# Substitutions in a nanobody designed against a Paenibacillus 5' nucleotidase

The target is 5' nucleotidase, deoxy (pyrimidine), type C protein (NT5C), from an unclassified Paenibacillus.

Target sequence: MHIALVDIDNTICQTNEKIYTKVNRIDVDPLSLPQEFFMNNPDVYLDAEPALGAAEKLKEFIEQGNHLFYVTEREAWTKTITEFWFKEHNFPRLPVIYTDDKRRAALRLKATLCIEDDPCELQTLMDLIPALVPAKNYNKSFERRFKDWSSLNLTRVD

Starting nanobody, numbered sequentially: QVQLVESGGGLVQAGDSLRLSCAASGRTDSDDFRGWFRQALGKEREFVAVIVEEEDSPYYTDSVKGRFTISRDNAKNTVYLQMNSLKPEDTAVYYCARLALEYDQGTGKRTARLYWGQGTQVTVSS

In silico complex, binder last:
Amino acid sequence: MHIALVDIDNTICQTNEKIYTKVNRIDVDPLSLPQEFFMNNPDVYLDAEPALGAAEKLKEFIEQGNHLFYVTEREAWTKTITEFWFKEHNFPRLPVIYTDDKRRAALRLKATLCIEDDPCELQTLMDLIPALVPAKNYNKSFERRFKDWSSLNLTRVD
Amino acid sequence: QVQLVESGGGLVQAGDSLRLSCAASGRTDSDDFRGWFRQALGKEREFVAVIVEEEDSPYYTDSVKGRFTISRDNAKNTVYLQMNSLKPEDTAVYYCARLALEYDQGTGKRTARLYWGQGTQVTVSS
């Protein structure tokens, strides 16, 4: 049984694809955009496409007896969009932790693993808990990468 | 058309309290959230506090937790920010904001947009 922290942006949804559409450029680093960008463009969260198979796999993990929390660097003003998005895409309704310190959240919740795409977050978590990494061009150096949610199996993560 | 009007700003001394008000005019049935942001001179606008749902589940940025309290009076269509133990670092223009999820019948899609008030200045002198 795991206590898993599940990232939202670019893990269970494709937020960067909507960001690139909004800025109409491919040379922008979405991870470095200021909060003012998102305050002016909150629809990048609303319109993000779900990652294929993620909702069903998360439900399967819950049915297997695991405890899941969403953990996000989104600011809390996005709560209404985030919860509407979960409903629209049939994601399990779980506690959402809005924080810029995922390591502290992992310690407080006694998390046993995380699912996270962001190299900066992974670096803060790697010596604490194992990570499952949705494969992206910017995280190729990390272990336990997966391309397909449907094949993901928590029982092989010690 | 919804308009947000802030009031209650002013000049105070460190340790003082202020209460900001934000009245909304027009229909707000589609309002899912109302909150406060602030912008200090030369800095980006930052989130301060939000009250999102009927259950009164407020959220605060860390620097104001325990000092600021957000509340809502639905009968007056007004949101308040009670600011206690004010510090010089709280000096900023405070903006009321609402997040709207609006249905566009022309496209058949929902859109998300933040709407802003004009701002009210809060200055905390040491």

All structures and binding changes here are computed predictions, not experimental observations.

## Round 1

What does Arg113Leu do in the nanobody's CDR3?

Result: The predicted effect is strongly negative. Arg113 only grazes the target's Pro42, yet with leucine the complex cannot be modelled reliably. So slight a contact does not explain the loss.

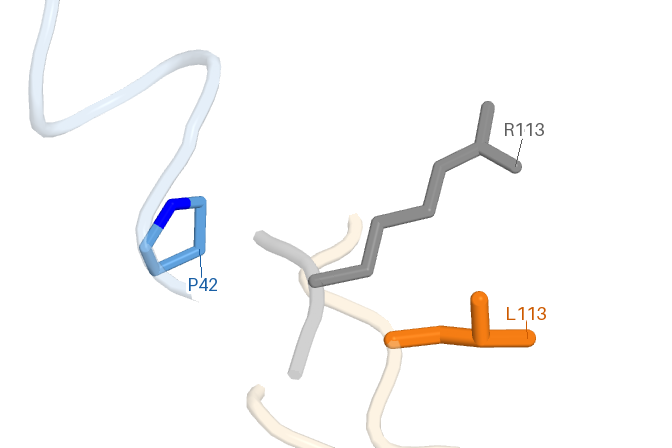
Arg113Leu overlaid on the earlier pose near Pro42, with the old side chain gray, the new one orange and target residues blue. Each close-up shows one of several predicted models, with close polar atoms joined by dashes; only those that persist from model to model count as bonds in the text.

## Round 2

How does Val52Phe in CDR2 fare?

Result: Predicted affinity is higher, and this becomes the parent sequence. Both side chains rest against the target's Lys79, but the ring may cover more of the lysine's hydrocarbon stem. The nanobody's framework also gains contacts, Glu44 with target Pro34 and Phe47 with target Glu75.

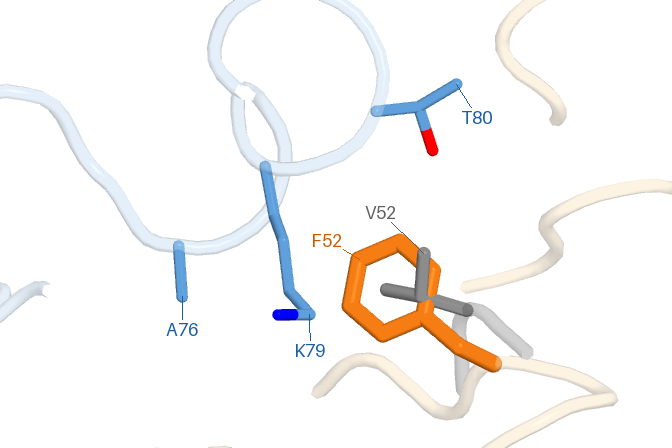
Val52Phe beside target Ala76, Lys79 and Thr80.

## Round 3

What follows from combining Thr111Asp and Arg113His in CDR3?

Result: The pair is disfavored by the calculation. Thr111 brushes the target's Asp43 and Leu46, while aspartate brushes only Leu46. Histidine, like arginine, just reaches target Pro42. Adding negative charge and removing positive charge near Asp43 may be costly, but neither substitution can be blamed alone.

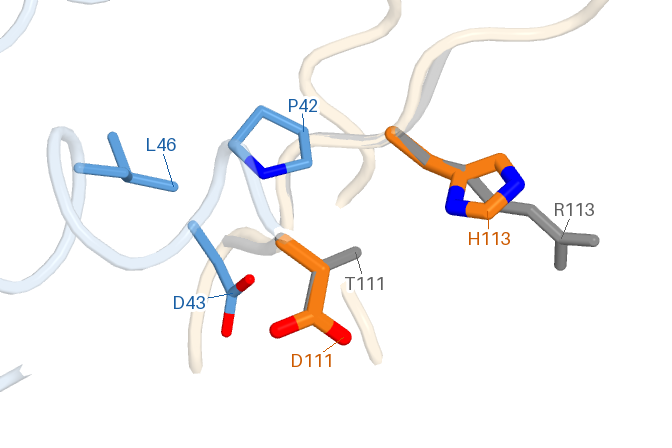
Thr111Asp and Arg113His with target Pro42, Asp43 and Leu46.

## Round 4

What happens with Leu114Trp in CDR3?

Result: The modelled interface deteriorates sharply. Leu114 nestles against the target's Met39 and Trp77. Tryptophan keeps the Trp77 contact but meets Met39 through a backbone hydrogen bond. Nanobody Leu101 gains target Leu46, while Ala112 loses target Ile81 and both framework contacts from round 2 vanish. The bulky ring probably shifts the surrounding fit.

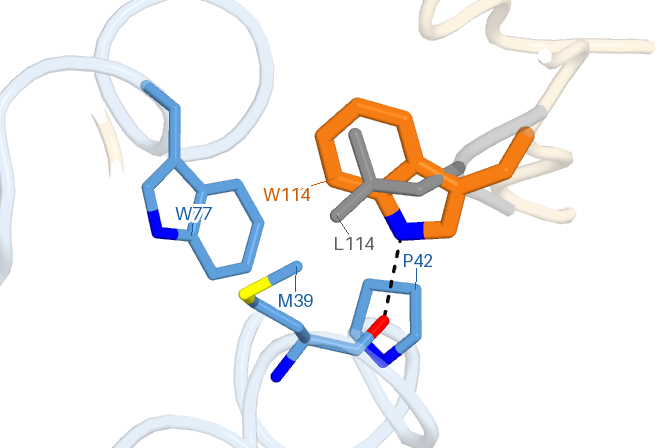
Leu114Trp among target Met39, Pro42 and Trp77.

## Round 5

How does the design respond to Phe33Trp in CDR1?

Result: Predicted affinity is lower. Either ring lies against the target's Trp77, and tryptophan adds a hydrogen bond to its backbone. However, nanobody Leu101 loses touch with target Thr80, suggesting that extra bulk here disturbs neighboring contacts.

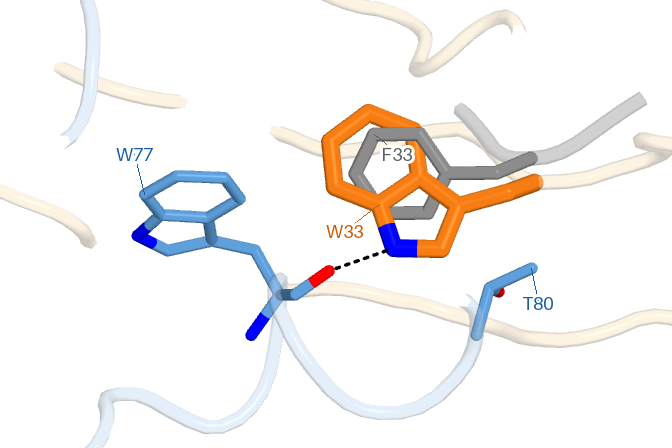
Phe33Trp next to target Trp77 and Thr80.

## Round 6

What is the effect of Leu101Ile in CDR3?

Result: The modelled interface improves, so Ile101 joins the parent sequence. Leucine contacts the target's Thr80 and Phe84, isoleucine only Phe84, and nanobody Phe47 loses target Glu75. The gains lie at nanobody Arg110, which forms salt bridges with target Asp47 and Glu88 and a hydrogen bond to the Leu46 backbone. Isoleucine's branching near the main chain may reposition the loop.

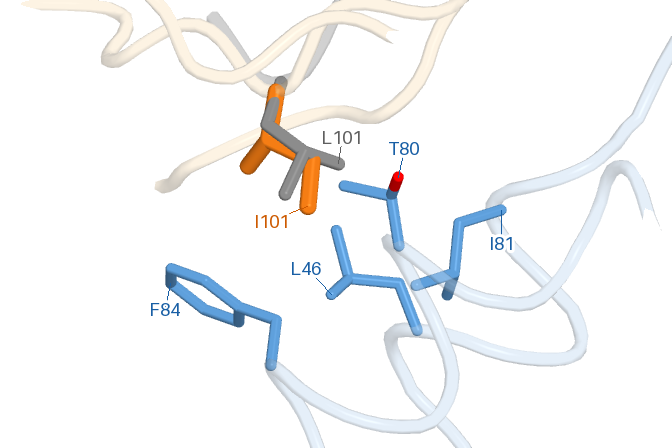
Leu101Ile with target Leu46, Thr80, Ile81 and Phe84.

## Round 7

What comes of Asp31Phe in CDR1?

Result: The predicted effect is essentially neutral, and the parent sequence stays. Neither side chain makes lasting contact with the target, which probably explains why such a large chemical change matters so little.

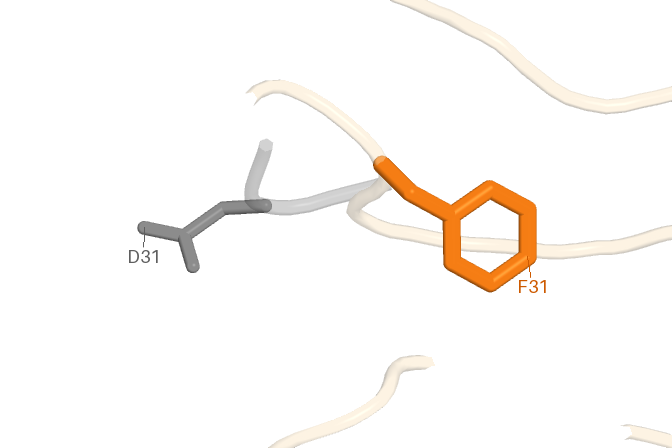
Asp31Phe, with the earlier nanobody overlaid on the new pose and no target residue near enough to draw.

## Round 8

How does Phe52Asp in CDR2 compare with the parent sequence?

Result: The predicted effect is negative. Aspartate replaces the ring's contact with target Lys79 by a salt bridge, but also sits near the like charge of target Glu83. Since phenylalanine outperforms valine too, broad nonpolar contact seems to suit this spot best.

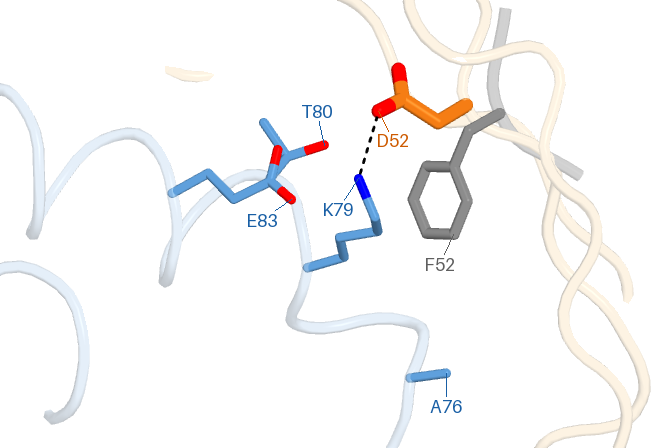
Phe52Asp near target Ala76, Lys79, Thr80 and Glu83.

## Round 9

What do Asp32Lys in CDR1 and Arg110Leu in CDR3 do together?

Result: Predicted affinity is about the same, and neither is kept. Asp32 has no stable partner, whereas lysine reaches the target's Thr80 and Phe84. Leu110 gives up arginine's salt bridges and hydrogen bond, merely skimming target Leu46, Asp47 and Phe84. Nanobody Phe52 gains target Trp77 and Thr80, Ile101 gains Ile81, and Val50 loses Ala76. Gains and losses may cancel.

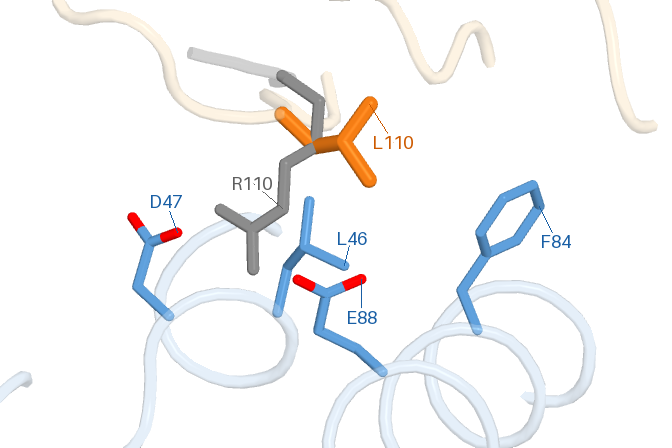
Arg110Leu facing target Leu46, Asp47, Phe84 and Glu88.

## Round 10

What does Arg113Tyr do in CDR3?

Result: It is heavily disfavored by the calculation. As with leucine, no dependable pose emerges, although arginine's only contact is a glancing one with target Pro42. Every variant lacking Arg113 has fared worse, hinting that it supports the loop's shape or supplies useful charge.

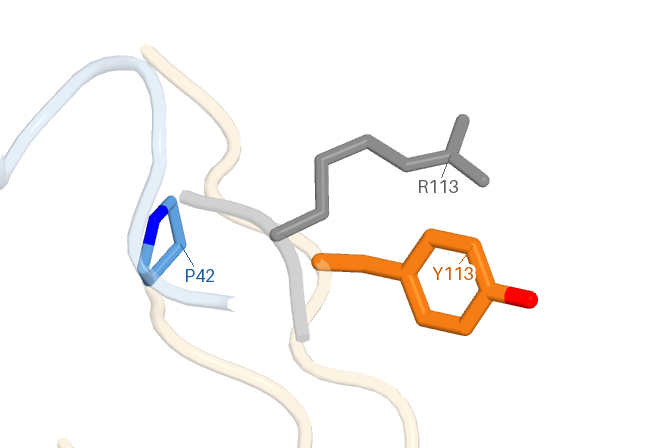
Arg113Tyr overlaid on the earlier pose near target Pro42.

## Round 11

What happens when Asp32Lys is paired with Phe33Gly in CDR1?

Result: The calculation favors the pair, and both enter the parent sequence. Lys32 reaches the target's Thr80, where aspartate had no contact, while glycine abandons phenylalanine's contact with target Trp77. Nanobody Val50 moves from target Ala76 to Trp77, and Phe52 gains Trp77 and Thr80. Hydrogen bonds from nanobody Arg110 to target Leu46 and from the Ala112 backbone to target Asp43 disappear.

Removing the ring may make room for CDR2, but Phe52 gains the same contacts in round 9 with Phe33 present. Neither substitution is tested alone, so the credit belongs to the pair.

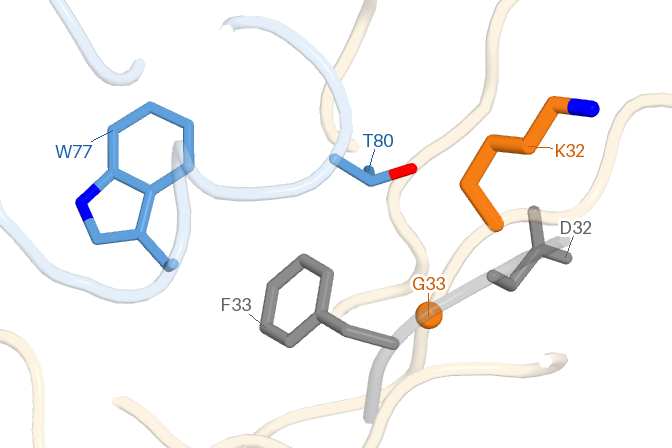
Asp32Lys and Phe33Gly beside target Trp77 and Thr80.

## Round 12

How does Leu114Arg in CDR3 fare?

Result: Predicted affinity is much lower. Leucine sits against the target's Met39 and Trp77, whereas arginine yields no trustworthy model of the complex. A long, charged side chain is probably a poor match for this nonpolar patch.

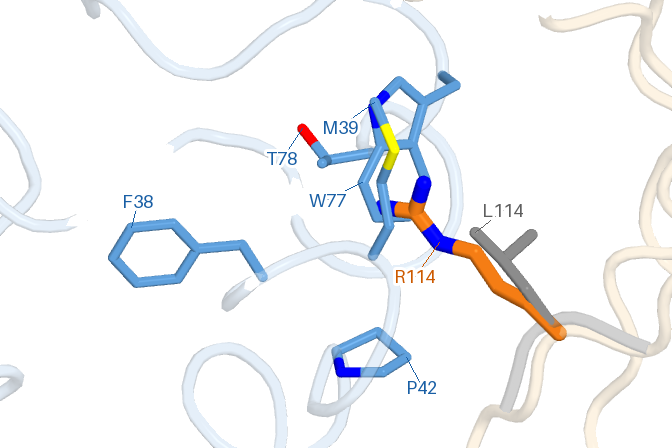
Leu114Arg overlaid on the earlier pose near target Phe38, Met39, Pro42, Trp77 and Thr78.

## Round 13

What is the effect of Leu114Ile in CDR3?

Result: The modelled interface is about as good as before, and Leu114 stays. Isoleucine preserves the contacts with target Met39 and Trp77. The nanobody's Ala112 regains its hydrogen bond to target Asp43, while Val50 loses Trp77 and Leu99 loses Thr80 and Ile81. Set against tryptophan and arginine, this suggests a preference for medium-sized aliphatic side chains.

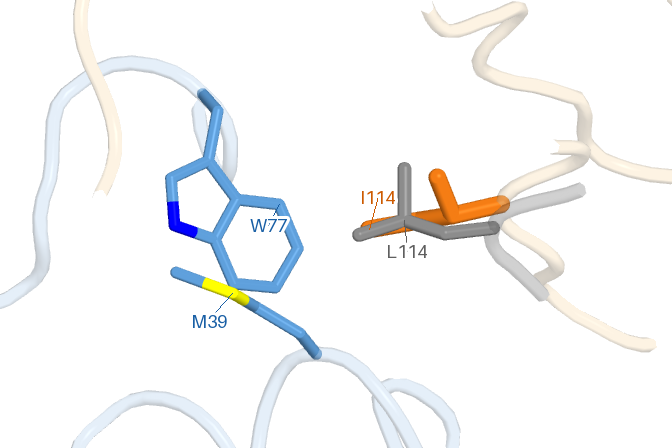
Leu114Ile against target Met39 and Trp77.

## Round 14

What follows from Leu99Tyr in CDR3?

Result: The predicted effect is negative and large. Tyrosine keeps leucine's contacts with the target's Thr80 and Ile81 and adds a hydrogen bond to the Ile81 backbone, but nanobody Ala112 loses target Leu46. Crowding is plausible, though the contacts alone do not account for so large a drop.

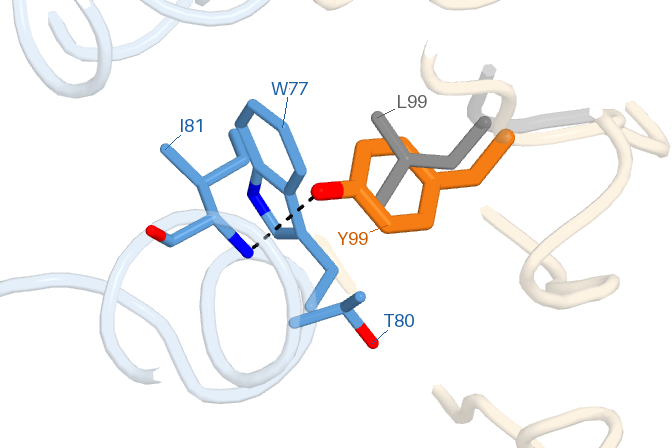
Leu99Tyr among target Trp77, Thr80 and Ile81.

## Round 15

How does the design respond to Tyr59Ser in CDR2?

Result: Predicted affinity hardly changes, and Tyr59 is retained. Tyrosine leans on the target's Ala76 and Lys79, while serine only brushes Ala76. Nanobody Arg110 recovers its hydrogen bond to the target's Leu46 backbone. Either that compensates, or the ring contributes little.

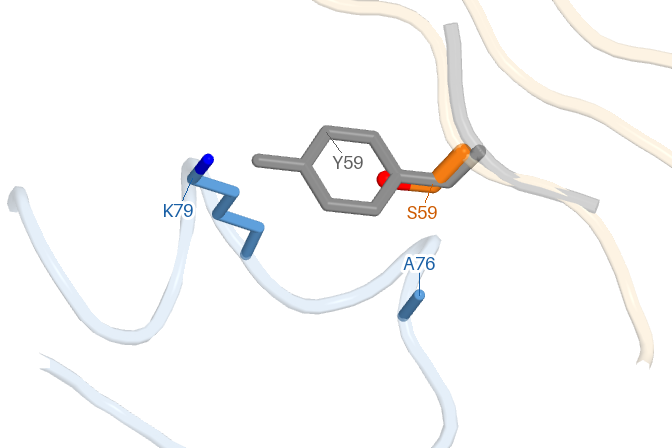
Tyr59Ser near target Ala76 and Lys79.

## The final design

The best design, from round 11, carries Asp32Lys, Phe33Gly, Val52Phe and Leu101Ile. Its predicted affinity is far higher than that of the starting nanobody, and its interface is modelled with confidence.

Final sequence: QVQLVESGGGLVQAGDSLRLSCAASGRTDSDKGRGWFRQALGKEREFVAVIFEEEDSPYYTDSVKGRFTISRDNAKNTVYLQMNSLKPEDTAVYYCARLAIEYDQGTGKRTARLYWGQGTQVTVSS

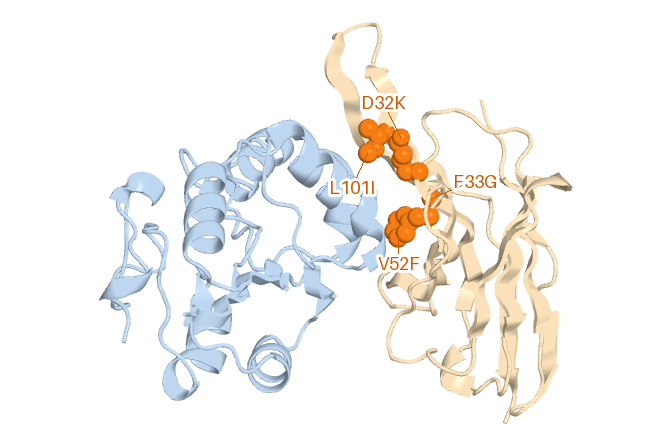
The final complex, with the target pale blue, the nanobody pale orange and side chains that differ from the start as orange spheres.

## What the predictions favor

The predictions favor close nonpolar contact with a largely helical target surface. The target's Met39 and Trp77 take leucine or isoleucine at nanobody position 114, with framework Phe37, Phe47 and Trp116 around them. In CDR3, Leu99 covers target Thr80 and Ile81, Ile101 meets Phe84, and the small Ala112 fits against Pro42, Leu46 and Ile81.

At nanobody position 52, phenylalanine is preferred, spanning target Trp77, Lys79 and Thr80, and Lys32 with Gly33 is favored as a pair. Salt bridges join nanobody Arg110 to target Glu88 and Glu55 to target Lys79, though their individual value is untested. Nanobody positions 31 and 59 tolerate the substitutions tried.

The calculations argue against replacing the nanobody's Arg113, or placing aspartate at 52 or arginine at 114. They also disfavor tryptophan at 33 or 114 and tyrosine at 99, even though each of these larger rings adds a hydrogen bond to the target's backbone.